Engineer: A leucine on a target helix sits at the heart of this site, with a phenylalanine one turn away. The target is a bacterial transcriptional regulator of the XRE family, and the binder is a 78-residue minibinder.

Target sequence: MGDLPGKGHDDERQGKIPARPMRNRLKVLRAERDWSQQDLADRLEVSRQSVNAIETGKYDPSLPLAFRIADLFDMAIEEIFLRGE

Starting binder: MSKKEKEEVLKKLRSLDYDNITPSQVASFLESILDSGVISPEELKNFLKKFAKSPQTKRIAKYILRLIKKYEKRKKKQ

The two are predicted to dock like this:
């Protein structure tokens, strides 16, 4: 049985770690390959809604997903997900 | 005292939930501990050698190492 987010112990979020806003190059990178959001979602095995949320900055990917994105584009995470100053 | 603070930082780094943490959160945590001066970049690099025991932790360690090197370059420019 997989864990359900937010069930029982919601106060243990890792959101306590301060984080700076991130920009990302996902839209540019997929456009360079003539990929739609759905094409990228299929390759990452996530929903198109997830791709859109990540591209627009609404949702930051977990580190494992960030690694899969890095593998897909053969780039380092920090080349795709850029920390703001 | 300093040794105890260092061990607390390393304990926190080992206990992070790497399945759910974001790259921004990892980077912010590392920047905070390096800015504090409790642990040096070299000491943190040595910790990563011990930390990187599985394919997954080796990959995480490589990412953190690149973050440490970027931090060092920024500090040299300042």
């Amino acid at each position: 049985m997989g864990d359900l987010p937010g069930k029982g112990h919601d106060d243990e979020r890792q959101g306590k770690i301060p984080a700076r806003p991130m920009r990302n190059r996902l839209k540019v990178l997929r456009a360079e390959r003539d990929w739609s959001q759905q094409d990228l979602a299929d390759r990452l095995e996530v929903s198109r809604q997830s791709v859109n949320a990540i591209e627009t900055g609404k949702y930051d990917p977990s580190l494992p997903l960030a690694f899969r994105i890095a593998d897909l584009f053969d780039m380092a995470i920090e080349e795709i997900f850029l920390r703001g100053e | 005292m300093s040794k105890k603070e260092k061990e607390e930082v390393l304990k926190k780094l080992r206990s992070l939930d790497y399945d759910n943490i974001t790259p921004s959160q990892v980077a912010s945590f590392l920047e905070s501990i390096l800015d504090s001066g409790v642990i040096s970049p070299e000491e943190l690099k040595n910790f990563l050698k011990k930390f990187a025991k599985s394919p997954q932790t080796k990959r995480i360690a490589k990412y953190i190492l690149r973050l440490i090197k970027k931090y060092e370059k920024r500090k040299k420019k300042q």

How do they meet?

Analyst: The structures are modelled, and every effect on binding is a computed judgment of the interface, with nothing measured. Binder Ile21 rests against target Leu63, and their backbones share a hydrogen bond. Binder Pro23, Ile60 and Tyr63 cover the hydrophobic patch formed by target Leu63, Ala66, Phe67 and Ile77. Around it, binder Glu31, Arg59 and Arg66 form salt bridges with target Arg83, Asp71 and Glu78, respectively. This is the working design until a candidate improves on it.

Engineer: What does swapping binder Asp17 to Leu do?

Analyst: The predicted effect is strongly negative. This loop aspartate has no stable target contact, and leucine only grazes target Leu63. The contacts don't explain the loss, though the loop may prefer a polar residue.

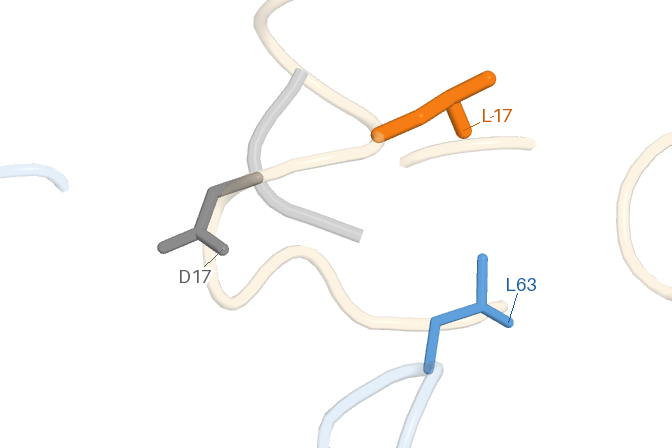
Asp17 to Leu near target Leu63, with the old binder overlaid on the new pose, the old side chain gray, the new one orange and the target residue blue. Throughout, dashed lines are the polar contacts of just the one model drawn; only those that persist from model to model count as bonds in the text.

Engineer: And Lys12 to Leu, in the binder's first helix?

Analyst: Negative, in the prediction. Neither side chain holds onto the target, so the cause may lie within the binder.

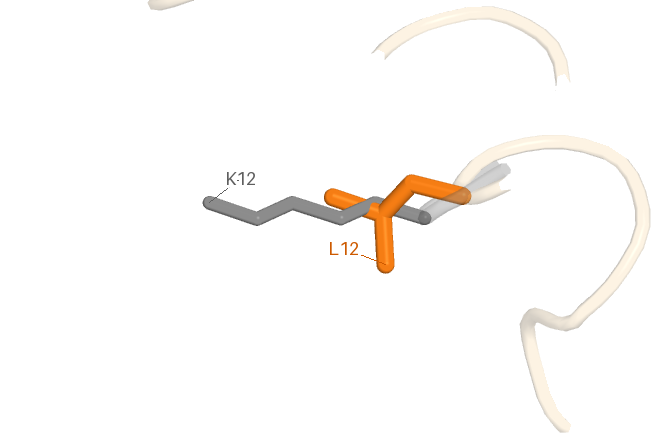
Lys12 to Leu, with no target residue near enough to draw.

Engineer: What about Thr22 to Gly in the loop?

Analyst: The predicted effect is neutral. Threonine lies against target Asp60, while glycine skims the stretch from there to Leu63. Binder Pro23 gains packing and Ser24 a backbone hydrogen bond, but Ile21, Ala27 and Tyr63 lose some packing, which may even things out.

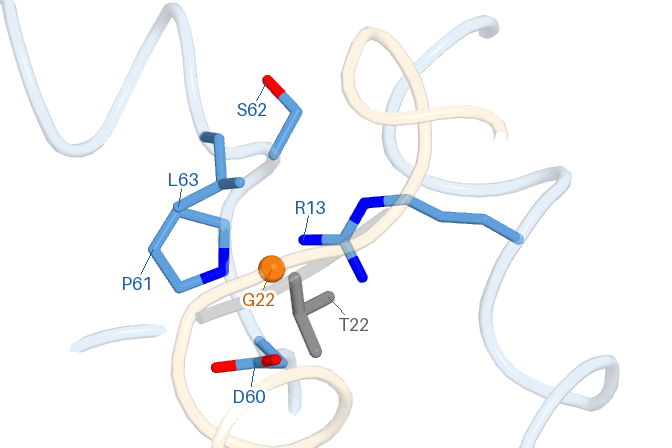
Thr22 to Gly beside target Arg13, Asp60, Pro61, Ser62 and Leu63.

Engineer: Suppose a candidate combines Tyr18 to Gln, Ser24 to Gly, Ile60 to Val and Arg66 to Glu.

Analyst: That has a large negative predicted effect. Position 66 loses its salt bridge to target Glu78 and now carries the same charge as its former partner. The shorter Val60 keeps target Phe67 but lets go of Leu63. Either loss could matter, as could the other swaps.

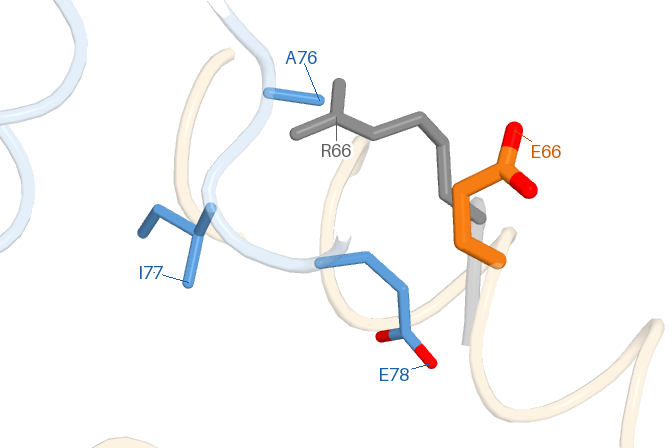
Arg66 to Glu with target Ala76, Ile77 and Glu78.

Engineer: How do Pro23 to Leu, Gln25 to Arg and Arg59 to Met fare?

Analyst: They come out neutral in the prediction. Binder Leu23 reaches target Met22 and Phe81 and hydrogen-bonds to the backbone of target Pro61, plausibly through the amide hydrogen that proline lacks. Met59 stays on target Phe67 but gives up the Asp71 salt bridge, so gains and losses may cancel.

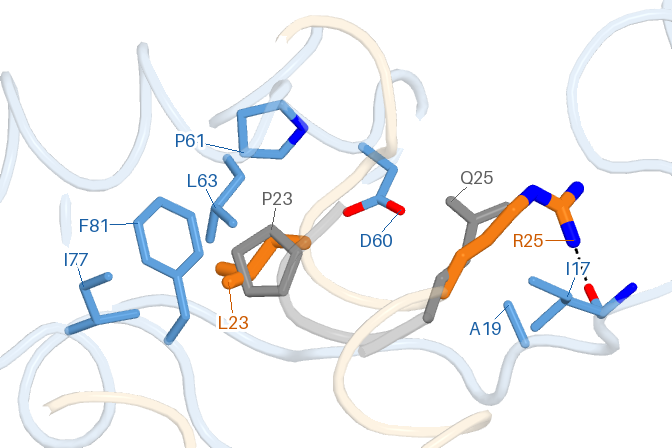
Pro23 to Leu and Gln25 to Arg among target residues including Ile17, Asp60, Pro61 and Phe81.

Engineer: What of Pro23 to Ser, Glu31 to Ser and Tyr63 to His?

Analyst: The computed effect is strongly negative. Small, polar Ser23 only brushes the hydrophobic patch, and Ser31 loses the bridge to target Arg83. Binder His63 gains a hydrogen bond to target Glu78 but leaves target Leu63. Poorer coverage of the patch is a likely contributor.

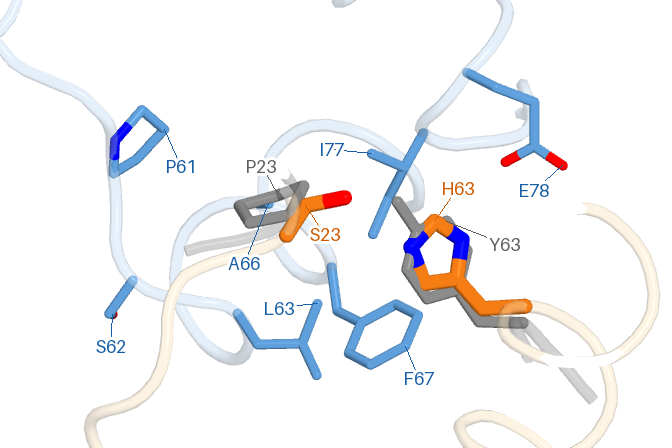
Tyr63 to His and Pro23 to Ser around target Leu63, Ala66, Phe67, Ile77 and Glu78.

Engineer: Take Leu16 to Trp, Tyr18 to Trp, Thr22 to Met and Gln25 to Ser.

Analyst: A large negative effect is predicted. Trp18 settles against target Leu63, Met22 keeps target Asp60, and Ser25 loses only a faint touch on target Gly15. These contacts leave the drop unexplained.

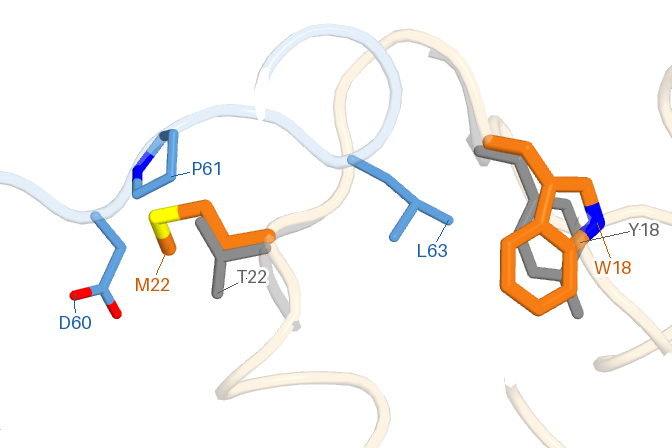
Thr22 to Met and Tyr18 to Trp near target Asp60, Pro61 and Leu63.

Engineer: And Asp17 to Gln, Asp19 to Ala and Arg66 to Ile?

Analyst: The prediction is sharply negative, and the binder can't be placed reliably. Isoleucine cannot replace arginine's salt bridge to target Glu78, but two loop aspartates disappear as well, so the cause is uncertain.

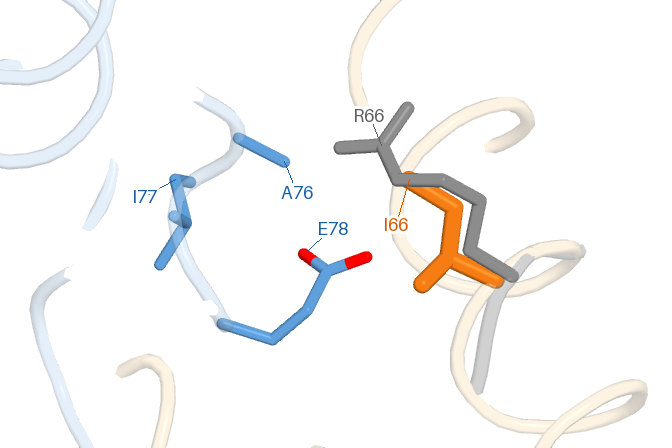
Arg66 to Ile, overlaid on the earlier design's pose, with target Ala76, Ile77 and Glu78.

Engineer: What happens with Val26 to Leu, in the second helix?

Analyst: The predicted effect is positive, and Leu26 enters the working design. Both side chains only graze target Leu63, so the contacts offer no clear reason. The longer leucine may fill space better, and it generally suits a helix better than valine does.

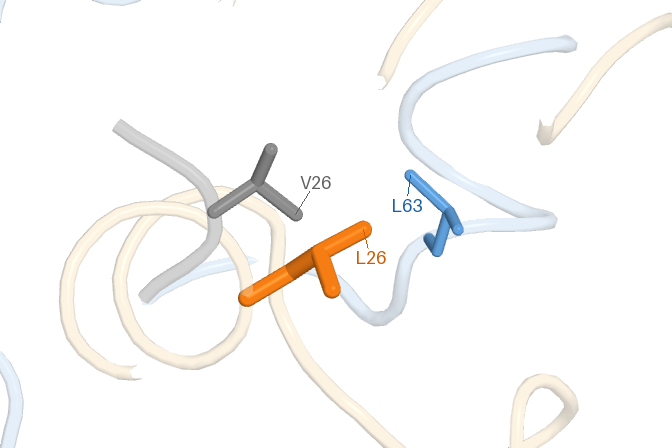
Val26 to Leu beside target Leu63.

Engineer: From there, what about Leu16 to Met, Tyr18 to Leu, Ser28 to Asn and Arg66 to Leu?

Analyst: Strongly negative, by the prediction. In the working design, Ser28 hydrogen-bonds to target Arg83 and the backbone of target Pro18, whereas asparagine keeps only Arg83. The binder shifts, and Leu66 loses the target Glu78 bridge, a recurring suspect.

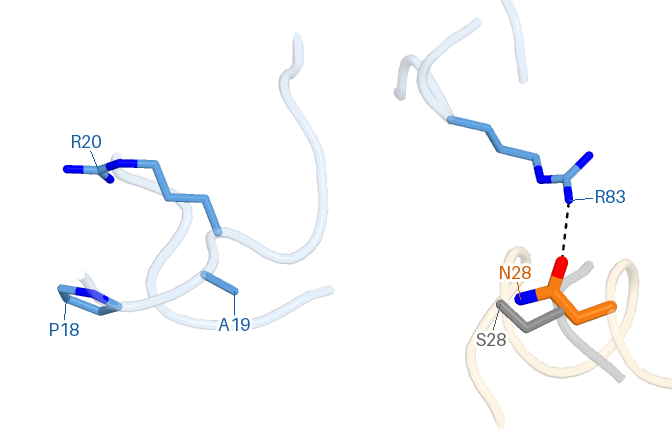
Ser28 to Asn with target Pro18, Ala19, Arg20 and Arg83.

Engineer: How about Lys12 to Arg, Ser24 to Val, Asn46 to Glu and Arg59 to Met?

Analyst: Together they have a large negative predicted effect. Val24 still meets target Met22 but lacks the hydroxyl that bonds to the backbone of target Arg20. Met59 drops the bridge to target Asp71, the pose moves, and binder Ser28 loses target Arg83. The polar losses may add up.

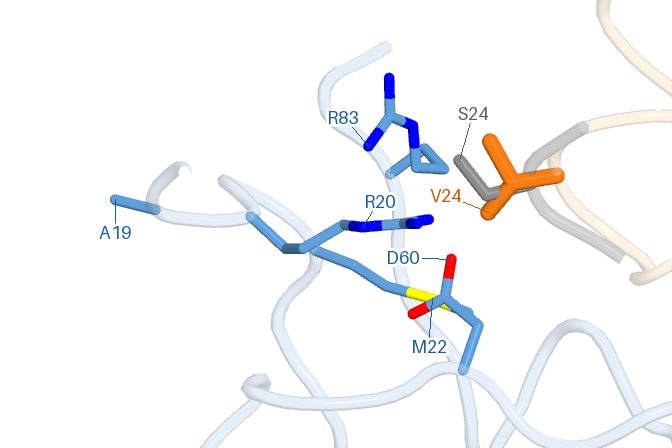
Ser24 to Val near target Ala19, Arg20, Met22, Asp60 and Arg83.

Engineer: And Lys12 to Leu with Ser24 to Leu and Arg59 to Ile?

Analyst: Again the computed effect is strongly negative. The same polar links vanish, and the shifted pose puts binder Arg74 near target Arg83, where like charges may repel. The swap at 12 is already unfavorable alone, so Leu24 can't take all the blame.

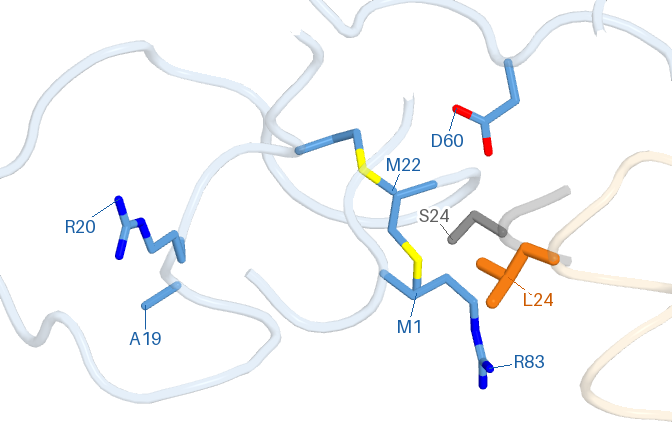
Ser24 to Leu among target residues including Arg20, Met22, Asp60 and Arg83.

Engineer: What comes of Thr22 to Gly, Ser32 to His, Gln56 to Trp and Lys77 to Ala?

Analyst: A positive effect is predicted, and all four join the working design. Where Gln56 has no lasting contact, tryptophan spreads over target Leu4, Leu63, Pro64 and Phe67, a nonpolar surface suited to its broad ring. The pose shifts, with binder Pro23 gaining target Pro61 and Phe81. His32 and Ala77 stay off the target, and Gly22 alone is neutral in the starting design, so Trp56 is the likeliest contributor, though this candidate doesn't isolate it.

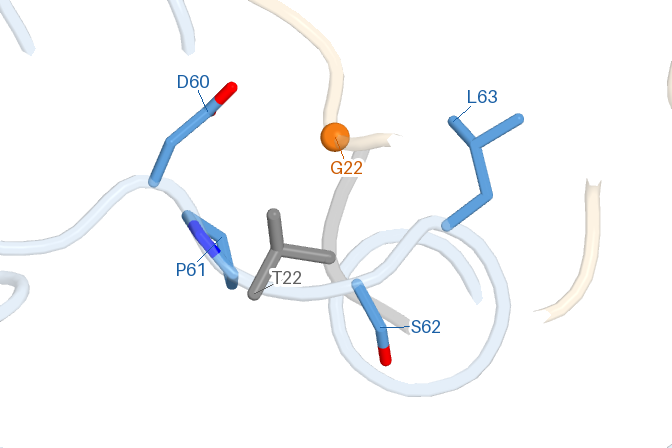
Thr22 to Gly alongside target Asp60, Pro61, Ser62 and Leu63.

Engineer: Then what does Trp56 to Asn do?

Analyst: Its predicted effect is negative. The small polar side chain keeps none of the ring's packing, and binder Ile21 stops leaning on target Leu63. As a single swap, it supports the inference that tryptophan's coverage matters.

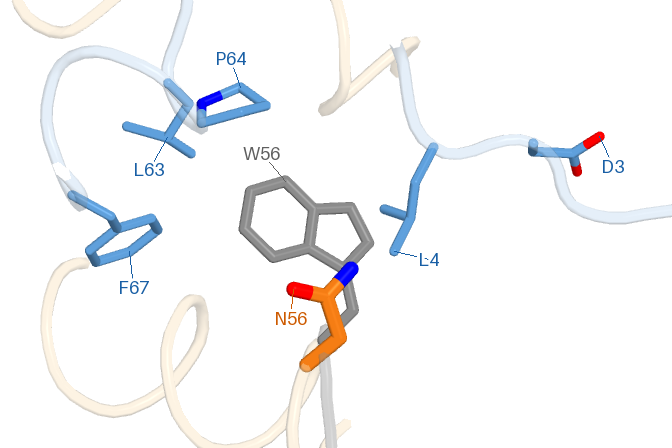
Trp56 to Asn with target Asp3, Leu4, Leu63, Pro64 and Phe67.

Engineer: Consider Tyr18 to Val, Asp19 to Leu and Ile21 to Ser, all in the loop.

Analyst: The prediction is heavily negative. Ser21 preserves the backbone hydrogen bond with target Leu63 but loses the side-chain packing, and Leu19 loses target Pro5. Val18 gains packing on target Leu63 and Pro64, apparently without making up the difference.

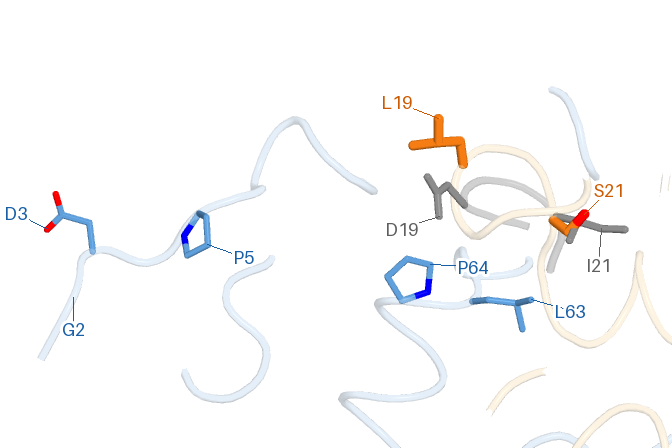
Ile21 to Ser and Asp19 to Leu near target Gly2, Asp3, Pro5, Leu63 and Pro64.

Engineer: What about Pro23 to Tyr, Ile60 to Glu and Arg74 to Val?

Analyst: That candidate's predicted effect is strongly negative. Tyr23 makes broad contact, but Glu60 brings a charge against hydrophobic target Leu63 and Phe67, while binder Ile21 and Trp56 lose their packing on that leucine. Burying the charge or crowding by tyrosine could be responsible.

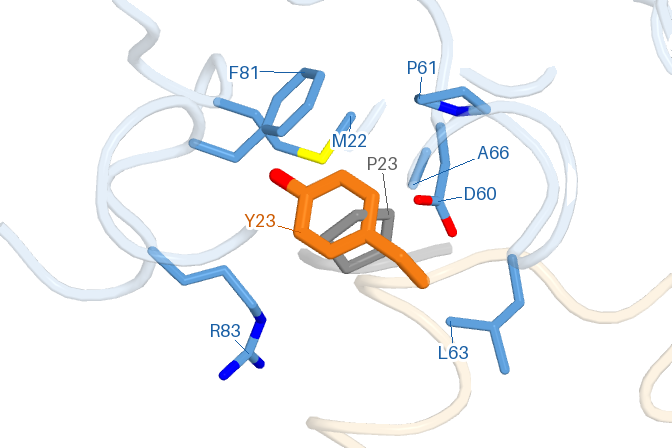
Pro23 to Tyr amid target residues including Met22, Pro61, Ala66, Phe81 and Arg83.

Engineer: And Lys70 to Gln, in the fourth helix?

Analyst: The computed effect is neutral, so lysine stays. Either residue just brushes target Glu78, and new contacts at binder Ser24 bring no clear benefit.

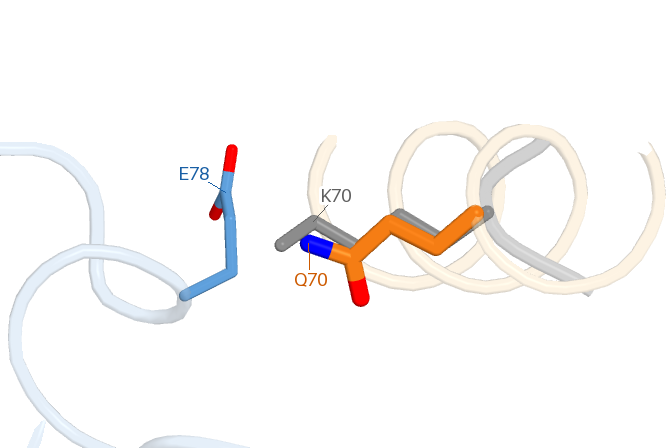
Lys70 to Gln beside target Glu78.

Engineer: How do Lys4 to Glu, Pro23 to Val and Ser54 to Thr turn out?

Analyst: The predicted effect is positive, and the working design takes all three. Val23 trades target Ile77 for Met22 and adds backbone hydrogen bonds with target Asp60 and Pro61. Neighboring Ser24 gains bonds to target Met22 and Asp60. Glu4 and Thr54 make no stable contact, which points to valine without proving it responsible.

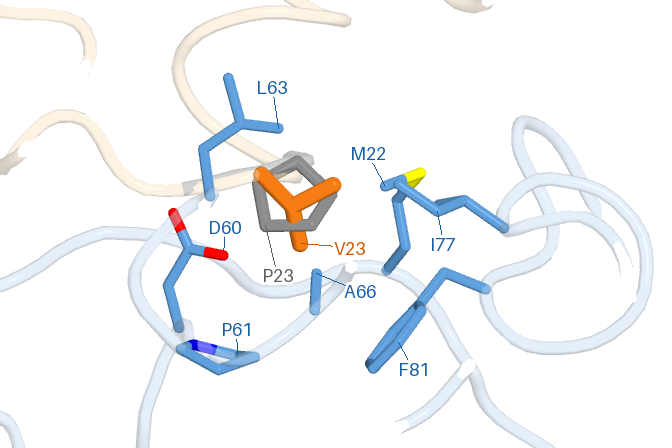
Pro23 to Val with target Met22, Asp60, Pro61, Leu63, Ala66, Ile77 and Phe81.

Engineer: What about Val23 to Trp, Trp56 to Arg, Arg59 to Val and Arg66 to Asp?

Analyst: A large negative effect is predicted, with no dependable pose from which to read contacts. The swaps remove the partners of target Asp71 and Glu78, replace a packing ring with a charge and may overfill the space at 23. Their shares can't be separated.

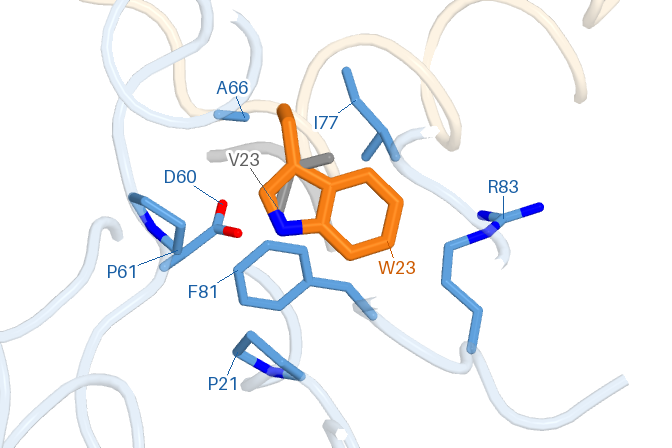
Val23 to Trp with target residues including Pro61, Ala66, Ile77 and Phe81.

Engineer: Which design is best overall?

Analyst: The one carrying Lys4 to Glu, Thr22 to Gly, Pro23 to Val, Val26 to Leu, Ser32 to His, Ser54 to Thr, Gln56 to Trp and Lys77 to Ala. Against the start, the predicted effect is strongly positive, and the interface is modelled with confidence.

Final binder: MSKEEKEEVLKKLRSLDYDNIGVSQLASFLEHILDSGVISPEELKNFLKKFAKTPWTKRIAKYILRLIKKYEKRKKAQ

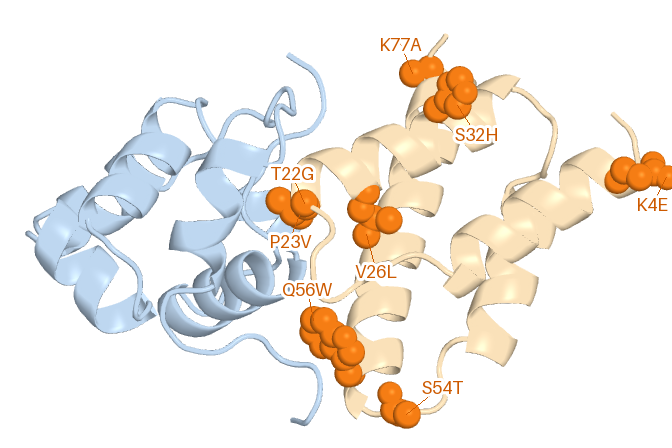
The final complex, with the target pale blue, the binder pale orange and side chains that differ from the start as orange spheres.

Engineer: So what does this target want from a binder?

Analyst: The predictions favor nonpolar cover around target Leu63, supplied by binder Ile21, Val23, Leu26, Trp56, Ile60 and Tyr63. Position 56 suits a large aromatic ring that also reaches target Pro64 and Phe67. Position 23 appears to suit a modest hydrophobic residue whose backbone can bond to target Pro61. Beside it, a small hydrogen-bonding serine at 24 fits against target Met22 and Asp60.

At the rim, they favor complementary charges: binder Glu31 for target Arg83, Arg59 for target Asp71 and Arg66 for target Glu78. Every candidate lacking Arg66 is predicted to fare far worse, though each carries other swaps, while losing Arg59 is tolerated in one combination.

The predictions disfavor leucine at binder positions 12 and 17, despite little or no target contact there. Less certainly, because the swaps come in groups, they argue against serine at 21 or 23, bulky rings at 23, replacing Ser24, and putting a charge at 60 against the hydrophobic patch.